# Mutations in an antibody interface with Babesia TRM112

An aspartate lying just beyond a short proline-lysine-cysteine loop was the most distinctive residue of the site on the Babesia multifunctional methyltransferase subunit TRM112. The binder was an antibody Fv. All structures and binding changes described here came from a computational model that scored predicted interfaces, and none was measured.

Target sequence: MRLITHNLIMCNTDKCVGGYPLRISLSIEDNACKTEPQVLNPQFIRKIIKRMDYPVLVEAAKSIGLQLPSTYSEEDLEDEKFIAHIHHCILEFHVLEATMQCPKCDRVYKVSKGIPNMLHVESVD

Starting Fv: VH: EVQLVQSGAEVKKPGASVKVSCKASGYGFTDWILHWVRQAPGQGLEWMGRIVPLSGLTNYAQKFQGRVTMTRDTSISTAYMELSRLRSDDTAVYYCARGTPGYWGQGTLVTVSS VL: QSVLTQPPSVSEAPRQRVTISCSGSSSLMGKSDVHWYQQLPGKAPKLLIYYNNKRAAGVSDRFSGSKSGTSASLAISGLQSEDEADYYCAAADYSLQALVFGGGTKLTVL

Predicted structure:
């Protein structure tokens, strides 16, 4: 799971009212994450970062051992180092093994082999 | 039918430990966070901590840090809460509760007396 | 530690309406939904209202909830003697990953 995906997903439990963001807890196993190089497209990064929930991205990055500034400016969008770091965090870093918890309803989701299991479960009211 | 069935009442002396069990049925045990809440006689509800059964990850209220241990055995869908170095003011009914909205166990009375 | 404040007791006559308040800080109440629990004497708490205003299954429409800003209310209309209980509000504290309960309100039906 990449952080661009995490930024978009929310709790889908029947009784939940849009629980977001899902809180990531990495597995303690050695293979919990990996980096896969991706071609940097600076224009895409500048566009997508403005459509993401940036505070959520910062907190998610911190939870998986990555660091992002708490805020960014329009000047940062012209900083090649900042753009490359965003690209790395959202597209190149993969969460392979983790749990995620809904902050509203306490539903627990599993990330296995890089795939978040978002299977619908019936709330028992 | 979701059920949380807890172990029976216990009487302990000060300085001892108690371990309360909570057996879950009627749902996927690892799909939901489980909370432990206690209630002293004539008092309100007090959150003690929670466990993520899938990972075993815990978070405890500061008041209980160093005295409480929450565990689970996923093979039998059972959670445990252990409270050590018991004092008379630990006399309470101890509940397990699933998530929000919550299902509650029936409660376990722990009496601490000399 | 986050705090939810409730009145210690409320009372009202049968068939009348009562409200129970729950208030907290903007950091807790401004971001969290409020749940309400009924605890009958000698019983475990039972969920009445979740996510501010949704009734749990089997809960009478005499019970309703609302939330505005840092305050939430449980309303009980058509009061009956069976409504005599302790009532608790609760909210999740995201920063502490904790559940917070109000101090509870004892309802007496006179």
């Amino acid at each position: 799971m990449r952080l661009i995906t995490h930024n978009l997903i929310m709790c889908n439990t029947d009784k939940c009212v849009g629980g977001y963001p899902l809180r990531i807890s990495l597995s303690i196993e050695d293979n919990a994450c990996k980096t896969e190089p991706q071609v940097l497209n600076p224009q895409f990064i500048r566009k997508i970062i403005k459509r993401m929930d940036y505070p959520v991205l910062v907190e998610a990055a911190k939870s998986i051992g990555l660091q992002l500034p708490s805020t960014y400016s329009e000047e940062d969008l012209e900083d090649e180092k900042f753009i490359a770091h965003i690209h790395h965090c959202i597209l190149e870093f993969h969460v392979l093994e983790a749990t995620m918890q809904c902050p509203k309803c306490d539903r627990v989701y599993k990330v296995s082999k890089g795939i978040p299991n978002m299977l619908h479960v019936e709330s028992v009211d | 039918e979701v059920q949380l069935v807890q172990s029976g009442a216990e009487v302990k002396k000060p300085g001892a430990s108690v371990k309360v069990s909570c057996k879950a049925s009627g749902y996927g045990f690892t799909d939901w966070i489980l909370h432990w809440v206690r209630q002293a006689p004539g008092q309100g509800l007090e959150w003690m901590g929670r466990i993520v059964p899938l990972s075993g990850l815990t978070n405890y209220a500061q008041k209980f840090q160093g005295r409480v241990t929450m565990t689970r055995d996923t093979s039998i869908s059972t959670a445990y809460m252990e409270l050590s170095r018991l004092r008379s003011d630990d006399t309470a009914v101890y509940y397990c509760a699933r998530g929000t909205p919550g299902y509650w166990g029936q409660g376990t009375l722990v009496t601490v007396s000399s | 530690q986050s705090v939810l404040t409730q009145p210690p007791s409320v009372s009202e006559a049968p068939r009348q309406r009562v409200t129970i308040s729950c208030s907290g800080s903007s950091s807790l109440m401004g971001k969290s939904d409020v749940h309400w629990y009924q605890q009958l004497p000698g019983k475990a708490p039972k969920l009445l209202i979740y996510y501010n205003n949704k009734r749990a299954a089997g809960v009478s429409d005499r019970f309703s909830g609302s939330k505005s800003g840092t305050s939430a209310s449980l309303a009980i209309s058509g009061l009956q003697s069976e409504d005599e209980a302790d009532y608790y509000c609760a909210a999740a504290d995201y920063s502490l990953q904790a559940l917070v309960f109000g101090g509870g309100t004892k309802l007496t039906v006179l």

Numbering is sequential along each chain. The prefixes H: and L: mark the binder's heavy and light chains, and target residues have none.

Initially, that aspartate, D106, hydrogen-bonded to the H:H35 side chain and the H:I33 backbone. H:W32 lay against T13 and C105 to R107, while the light chain met K104, P103 and R23. Each step mutated the incumbent, the best design so far, and was compared with it.

## Step 1: L:A57K + L:Y94K

L:A57, in CDR-L2, grazed D125. L:Y94, in CDR-L3, rested on P103 and made a backbone hydrogen bond to R23.

Replacing both with lysine was predicted to be severely damaging, and the starting design remained the incumbent. No reliable pose emerged. Added positive charge near R23 and K104 might have been unfavorable, but neither lysine could be singled out.

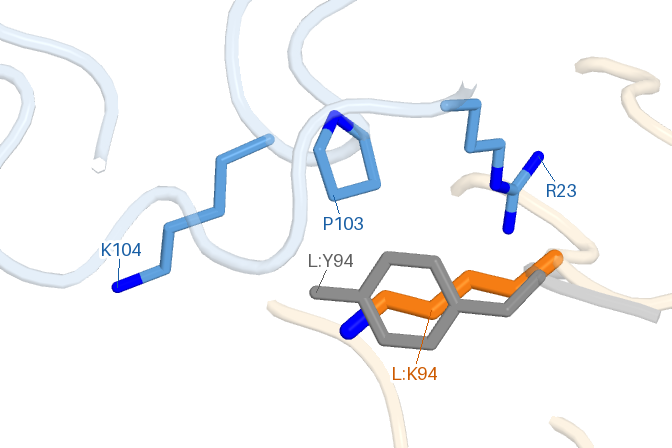
L:Y94K near R23, P103 and K104, with the old side chain in gray, the new one in orange and target residues in blue. The close-ups each come from a single predicted structure, whose polar contacts are dashed; the discussion ignores those that don't recur across predictions.

## Step 2: H:S55N + L:Y50L

H:S55, in CDR-H2, only just reached T99, and the framework residue L:Y50 leaned on K15.

Computed binding went up, and both mutations were carried forward. H:N55 packed against T99, whereas L:L50 left K15 and merely brushed D125. H:D31 also lost its packing on R107. The longer asparagine plausibly closed a gap beside the threonine, although the pair shared the credit.

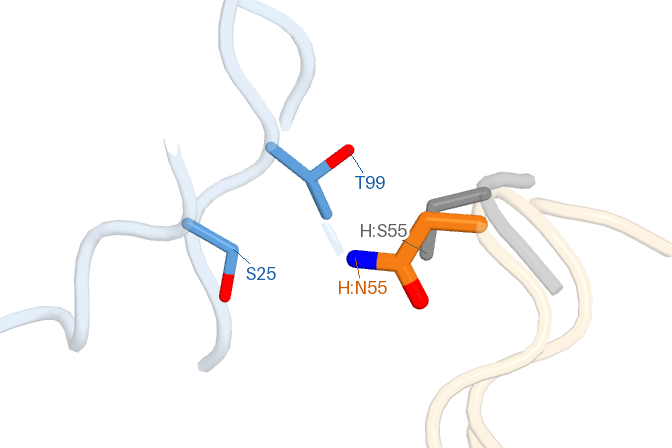
H:S55N beside S25 and T99.

## Step 3: H:G99K + L:N52D

H:G99, in CDR-H3, made marginal contact with C105 and D106. L:N52, in CDR-L2, had no persistent target partner.

The double mutant was a better predicted binder and became the incumbent. H:K99 packed on D106, formed a salt bridge with it and hydrogen-bonded to the K104 backbone, and neighboring H:T100 settled against C105. Some contacts with V124, D125 and the K104 backbone were lost elsewhere. As L:D52 still had no steady contact, a lysine complementing the aspartate was the likelier explanation, though it was not tested alone.

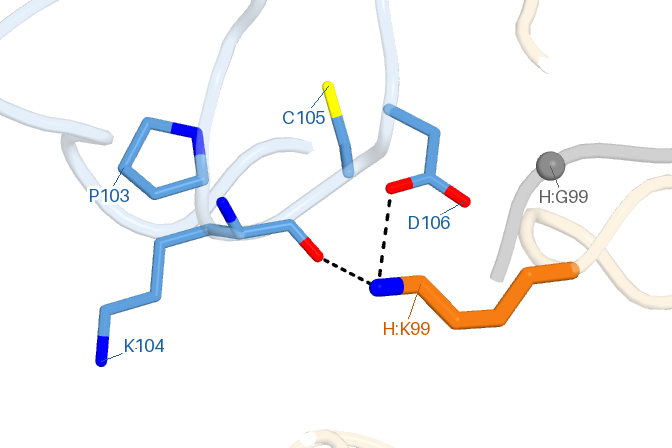
H:G99K with P103, K104, C105 and D106.

## Step 4: H:T30V + H:V52W + H:L54Q

H:T30, in CDR-H1, skimmed V108. In CDR-H2, H:V52 packed on that valine, and H:L54 covered T99, V108 and K110.

Computed binding fell sharply, so the incumbent stood. The complex could not be modelled with confidence. Tryptophan may have crowded the strand surface, and glutamine may have been too polar a cover for V108.

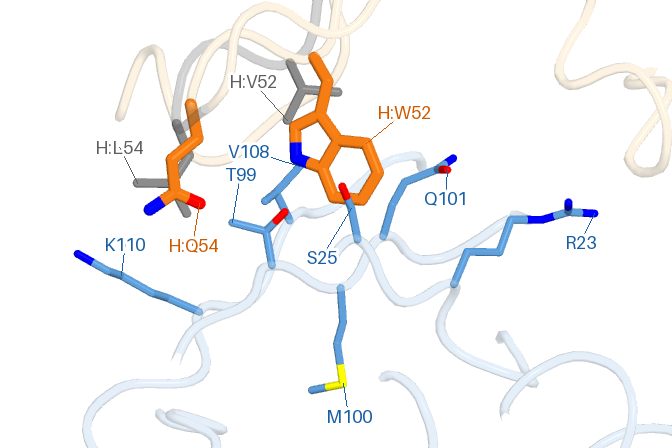
H:V52W + H:L54Q facing T99, Q101, V108 and K110.

## Step 5: L:Y51G + L:Q97S

L:Y51, in CDR-L2, lay against V17 and K104, while L:Q97, in CDR-L3, packed on R23.

The variant was inferior by the score and was dropped. L:G51 made no lasting contact, although L:S97 hydrogen-bonded to R23 and the heavy chain gained contacts with S123 and the P103 backbone. These additions apparently could not replace an aromatic ring against the aliphatic part of K104.

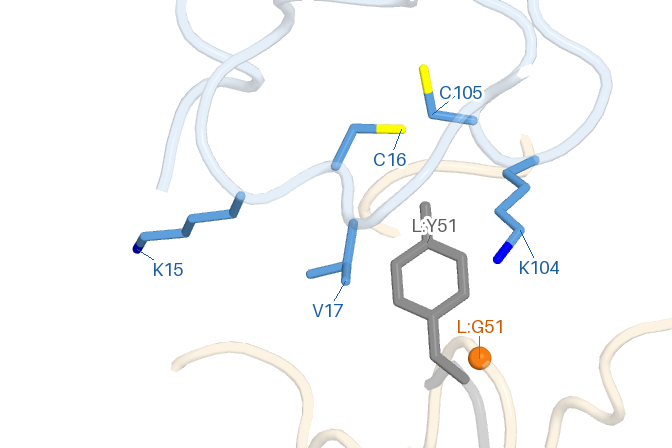
L:Y51G near V17, K104 and C105.

## Step 6: H:Y27V + H:R50W + H:L54A

H:Y27, in CDR-H1, had no stable contact, and H:R50, in CDR-H2, scarcely met Q101. H:L54 spanned T99, V108 and K110.

Together these mutations gave a poorer predicted binder, which was not kept. H:V27 and H:W50 engaged the target no more than their predecessors, and H:A54 only grazed the leucine's partners. L:Y51 gained packing on K15 and C16, but the H:K99 salt bridge to D106 and the H:T100 packing on C105 disappeared. Both the thinner hydrophobic cover and the disturbance of CDR-H3 probably contributed.

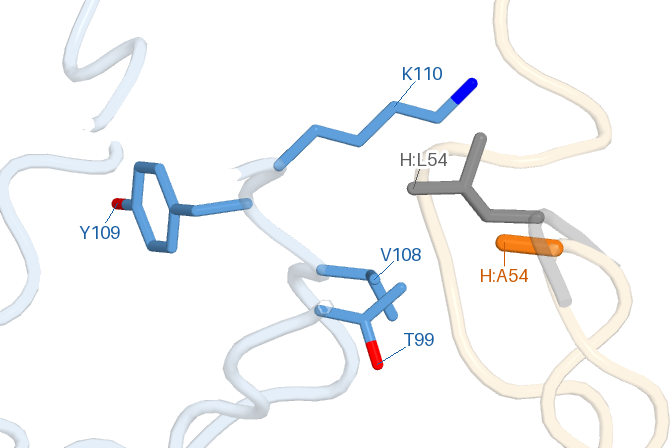
H:L54A opposite T99, V108 and K110.

## Step 7: H:D31L + L:D33Y + L:Y94K

H:D31, in CDR-H1, shared a backbone hydrogen bond with V108. L:D33, in CDR-L1, packed on K104 and formed a salt bridge with it. In this incumbent, L:Y94 packed on P103 and K104 and hydrogen-bonded to K104 and, through its backbone, R23.

Computed binding went down steeply, leaving the incumbent in place. H:L31 kept the backbone bond and added packing on R107. L:Y33 still touched K104 but could not pair with its charge, and L:K94 retained only the R23 bond. Removing the acidic partner of K104 while placing another lysine nearby was a plausible cause.

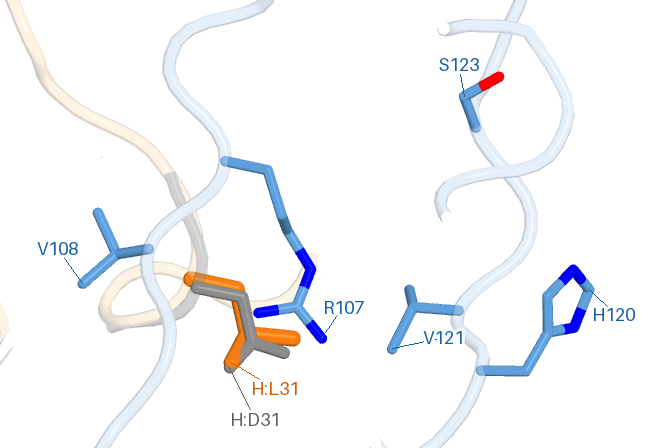
H:D31L beside R107 and V108.

## Step 8: H:D31K + L:D33W + L:Y94W

The same positions were mutated again: H:D31, bonded to the V108 backbone, L:D33, paired with K104, and L:Y94, which contacted R23, P103 and K104.

This combination was a far poorer predicted binder and was discarded. Without a trustworthy pose, its contacts could not be read. Like step 7, it removed the aspartate facing K104, and it also put a positive charge near R107.

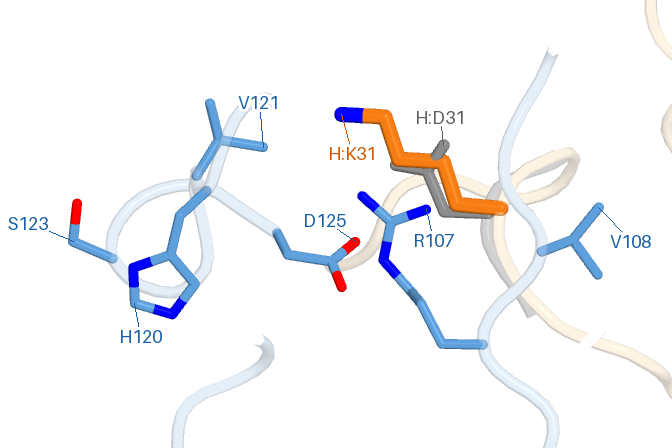
H:D31K in the vicinity of R107, V108 and S123.

## Step 9: H:R98Q + L:S95R

H:R98, in CDR-H3, held no steady contact with the target. L:S95, in CDR-L3, made a backbone hydrogen bond to R23.

The pair was predicted to be damaging, and the incumbent was retained. Neither new residue engaged the target consistently. H:K99 lost its bond to the K104 backbone and its packing on D106, and H:W32 left C105, despite new hydrogen bonds from H:T100 and L:Y51. H:R98 may have supported its loop indirectly, or an arginine near R23 may have been repelled.

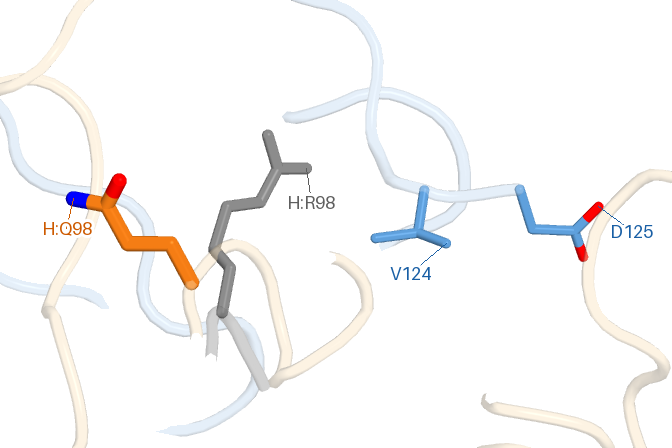
H:R98Q shown with V124 and D125.

## Step 10: H:D31N + L:Y94K

H:D31 contributed its backbone bond to V108, and L:Y94 its contacts with R23, P103 and K104.

The mutations were predicted to be tolerated, with essentially no change, and the incumbent stayed. H:N31 preserved the bond, which needs no particular side chain. L:K94 only brushed R23 and P103, so the tyrosine's contacts appeared dispensable here. In hindsight, this pointed toward L:A57K in step 1 and L:D33Y in step 7, though neither was isolated.

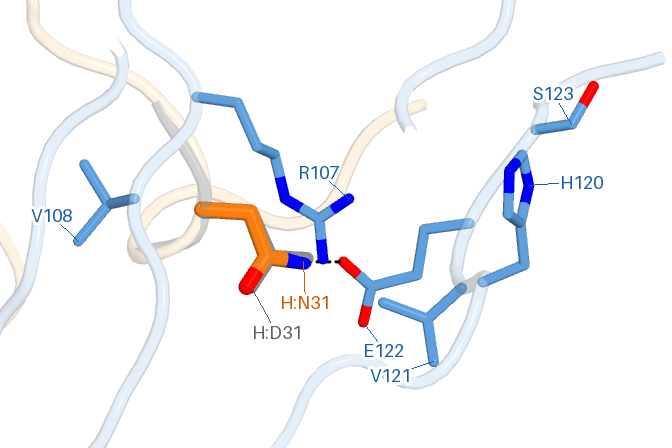
H:D31N next to R107 and V108.

## Step 11: H:Y27F + H:T30I + H:N55Q

H:Y27 lacked a regular partner, H:T30 lightly touched V108, and H:N55 both packed on and hydrogen-bonded to T99.

Computed binding was about level, and the variant was not adopted. H:F27 and H:I30 remained peripheral. H:Q55 kept the T99 interactions and added a hydrogen bond to the S25 backbone. Either amide seemed to suit this polar spot, with no net benefit evident from the extra bond.

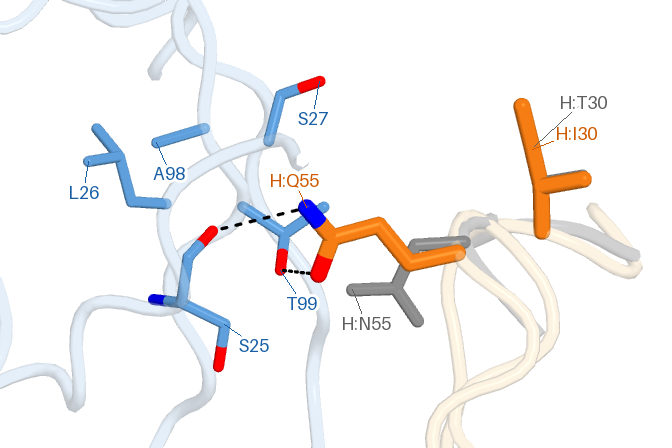
H:N55Q + H:T30I shown with S25, A98 and T99.

## Step 12: L:Y51F + L:Y94W + L:Q97S

L:Y51 packed on V17 and K104, L:Y94 contacted R23, P103 and K104, and L:Q97 rested on R23.

The triple mutation was predicted to be advantageous and became the incumbent. L:F51 packed on K104, C105 and V124, L:W94 lay on P103, and L:S97 hydrogen-bonded to Q101. H:T100 and L:L50 also reached V124, and H:K99 packed on C105. Losing the tyrosine hydroxyl may have let a nonpolar cluster close around C105 and V124, though no mutation could be credited alone. L:Q97S and L:Y94W had appeared in the weaker predicted binders of steps 5 and 8, so neither guaranteed a gain.

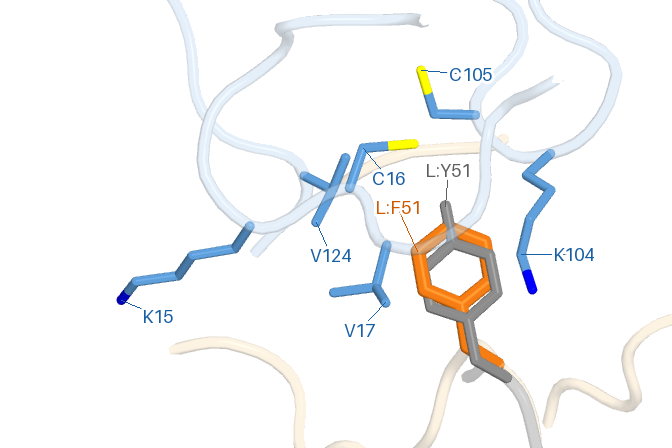
L:Y51F among V17, K104, C105 and V124.

## Step 13: H:T100Q + L:S32N + L:S97Q

H:T100 hydrogen-bonded to the C105 backbone and packed on C105 and V124. L:S32, in CDR-L1, had no steady partner, and L:S97 bonded to Q101.

The variant was far inferior by the score and was set aside. H:Q100 kept only the C105 packing, L:N32 stayed unengaged, and L:Q97 turned to R23. L:F51 and L:W94 found additional partners, but L:F51 left V124 and H:K99 lost its packing on C105 and D106. The longer glutamine at H:100 probably disrupted the cluster.

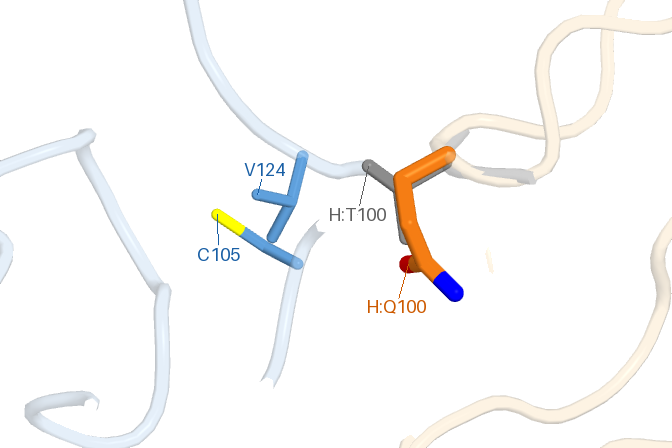
H:T100Q beside C105 and V124.

## Step 14: H:T100Q + L:S32N

This step left L:S97 intact, mutating only H:T100, which held C105 and V124, and the unengaged L:S32.

Computed binding again dropped heavily, and the incumbent held. No dependable pose was obtained. L:S97Q was therefore not needed for the loss, and H:T100Q was the main suspect, although an indirect effect of L:S32N remained possible.

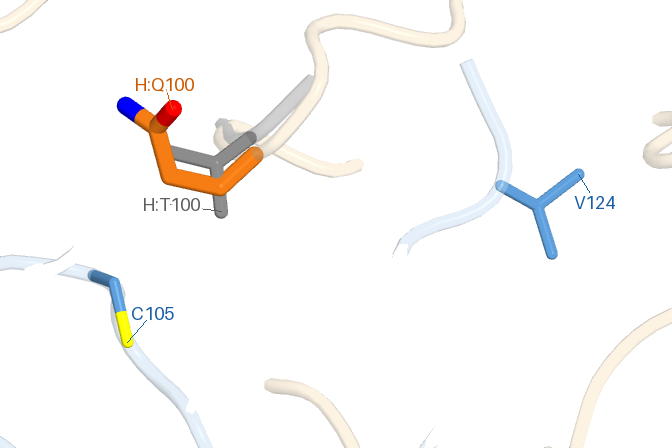
H:T100Q shown against C105 and V124.

## Step 15: H:K99T + H:T100W

H:K99 formed the D106 salt bridge, bonded to the K104 backbone and packed on C105 and D106. H:T100 held C105 and V124.

The exchange was predicted to be strongly damaging and was rejected. H:T99 hydrogen-bonded to D106 but offered no counter-charge. H:W100 spread over T13, K15 and C105 without the backbone bond or the V124 contact. H:W32, H:P101 and L:L50 also lost packing. A neutral residue facing D106 and a bulky ring beside it likely both fitted poorly.

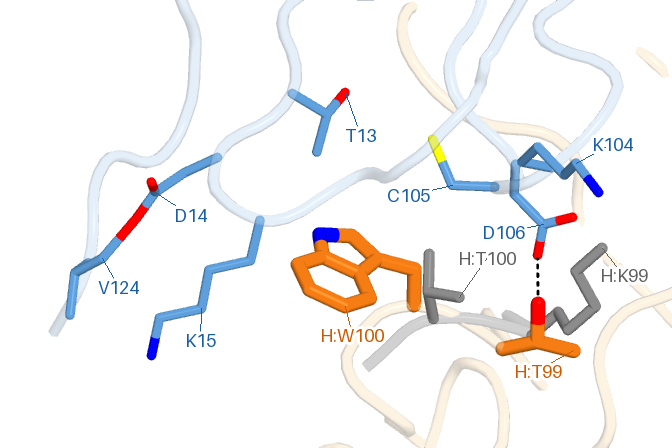
H:K99T + H:T100W with T13, K15, C105, D106 and V124.

## What the target wanted from a binder

The best design arose in step 12 and carried H:S55N + H:G99K + L:Y50L + L:Y51F + L:N52D + L:Y94W + L:Q97S. It was a far better predicted binder than the starting Fv, with a confidently modelled interface.

Final Fv: VH: EVQLVQSGAEVKKPGASVKVSCKASGYGFTDWILHWVRQAPGQGLEWMGRIVPLNGLTNYAQKFQGRVTMTRDTSISTAYMELSRLRSDDTAVYYCARKTPGYWGQGTLVTVSS VL: QSVLTQPPSVSEAPRQRVTISCSGSSSLMGKSDVHWYQQLPGKAPKLLILFDNKRAAGVSDRFSGSKSGTSASLAISGLQSEDEADYYCAAADWSLSALVFGGGTKLTVL

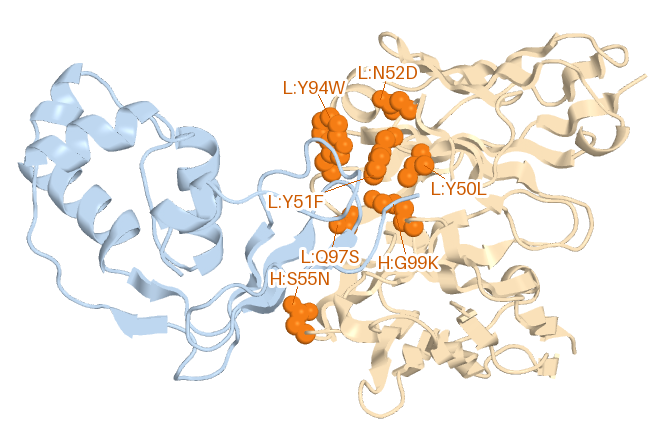
The whole final complex, with the target in pale blue, the binder in pale orange and side chains that differ from the start as orange spheres.

The predictions favored complementary charges around the K104 to D106 segment: lysine at H:99 for D106, supported by H:H35 and the H:I33 backbone, and aspartate at L:33 for K104. They also favored close packing around C105 and V124, from a compact threonine at H:100, an aromatic ring at L:51 and leucine at L:50. H:W32 and the salt bridges from H:R98 to E122 and L:K54 to D125 extended this region.

On the strands, the preferred designs kept aliphatic H:V52 and H:L54 over V108 and an amide at H:55 beside T99. H:31 and L:94 appeared more permissive. Because mutations always came in groups, the warnings were inferences: the predictions argued against enlarging H:100, neutralizing H:99, replacing L:D33 with an aromatic residue, stripping the side chains of H:54 or L:51, and crowding V108.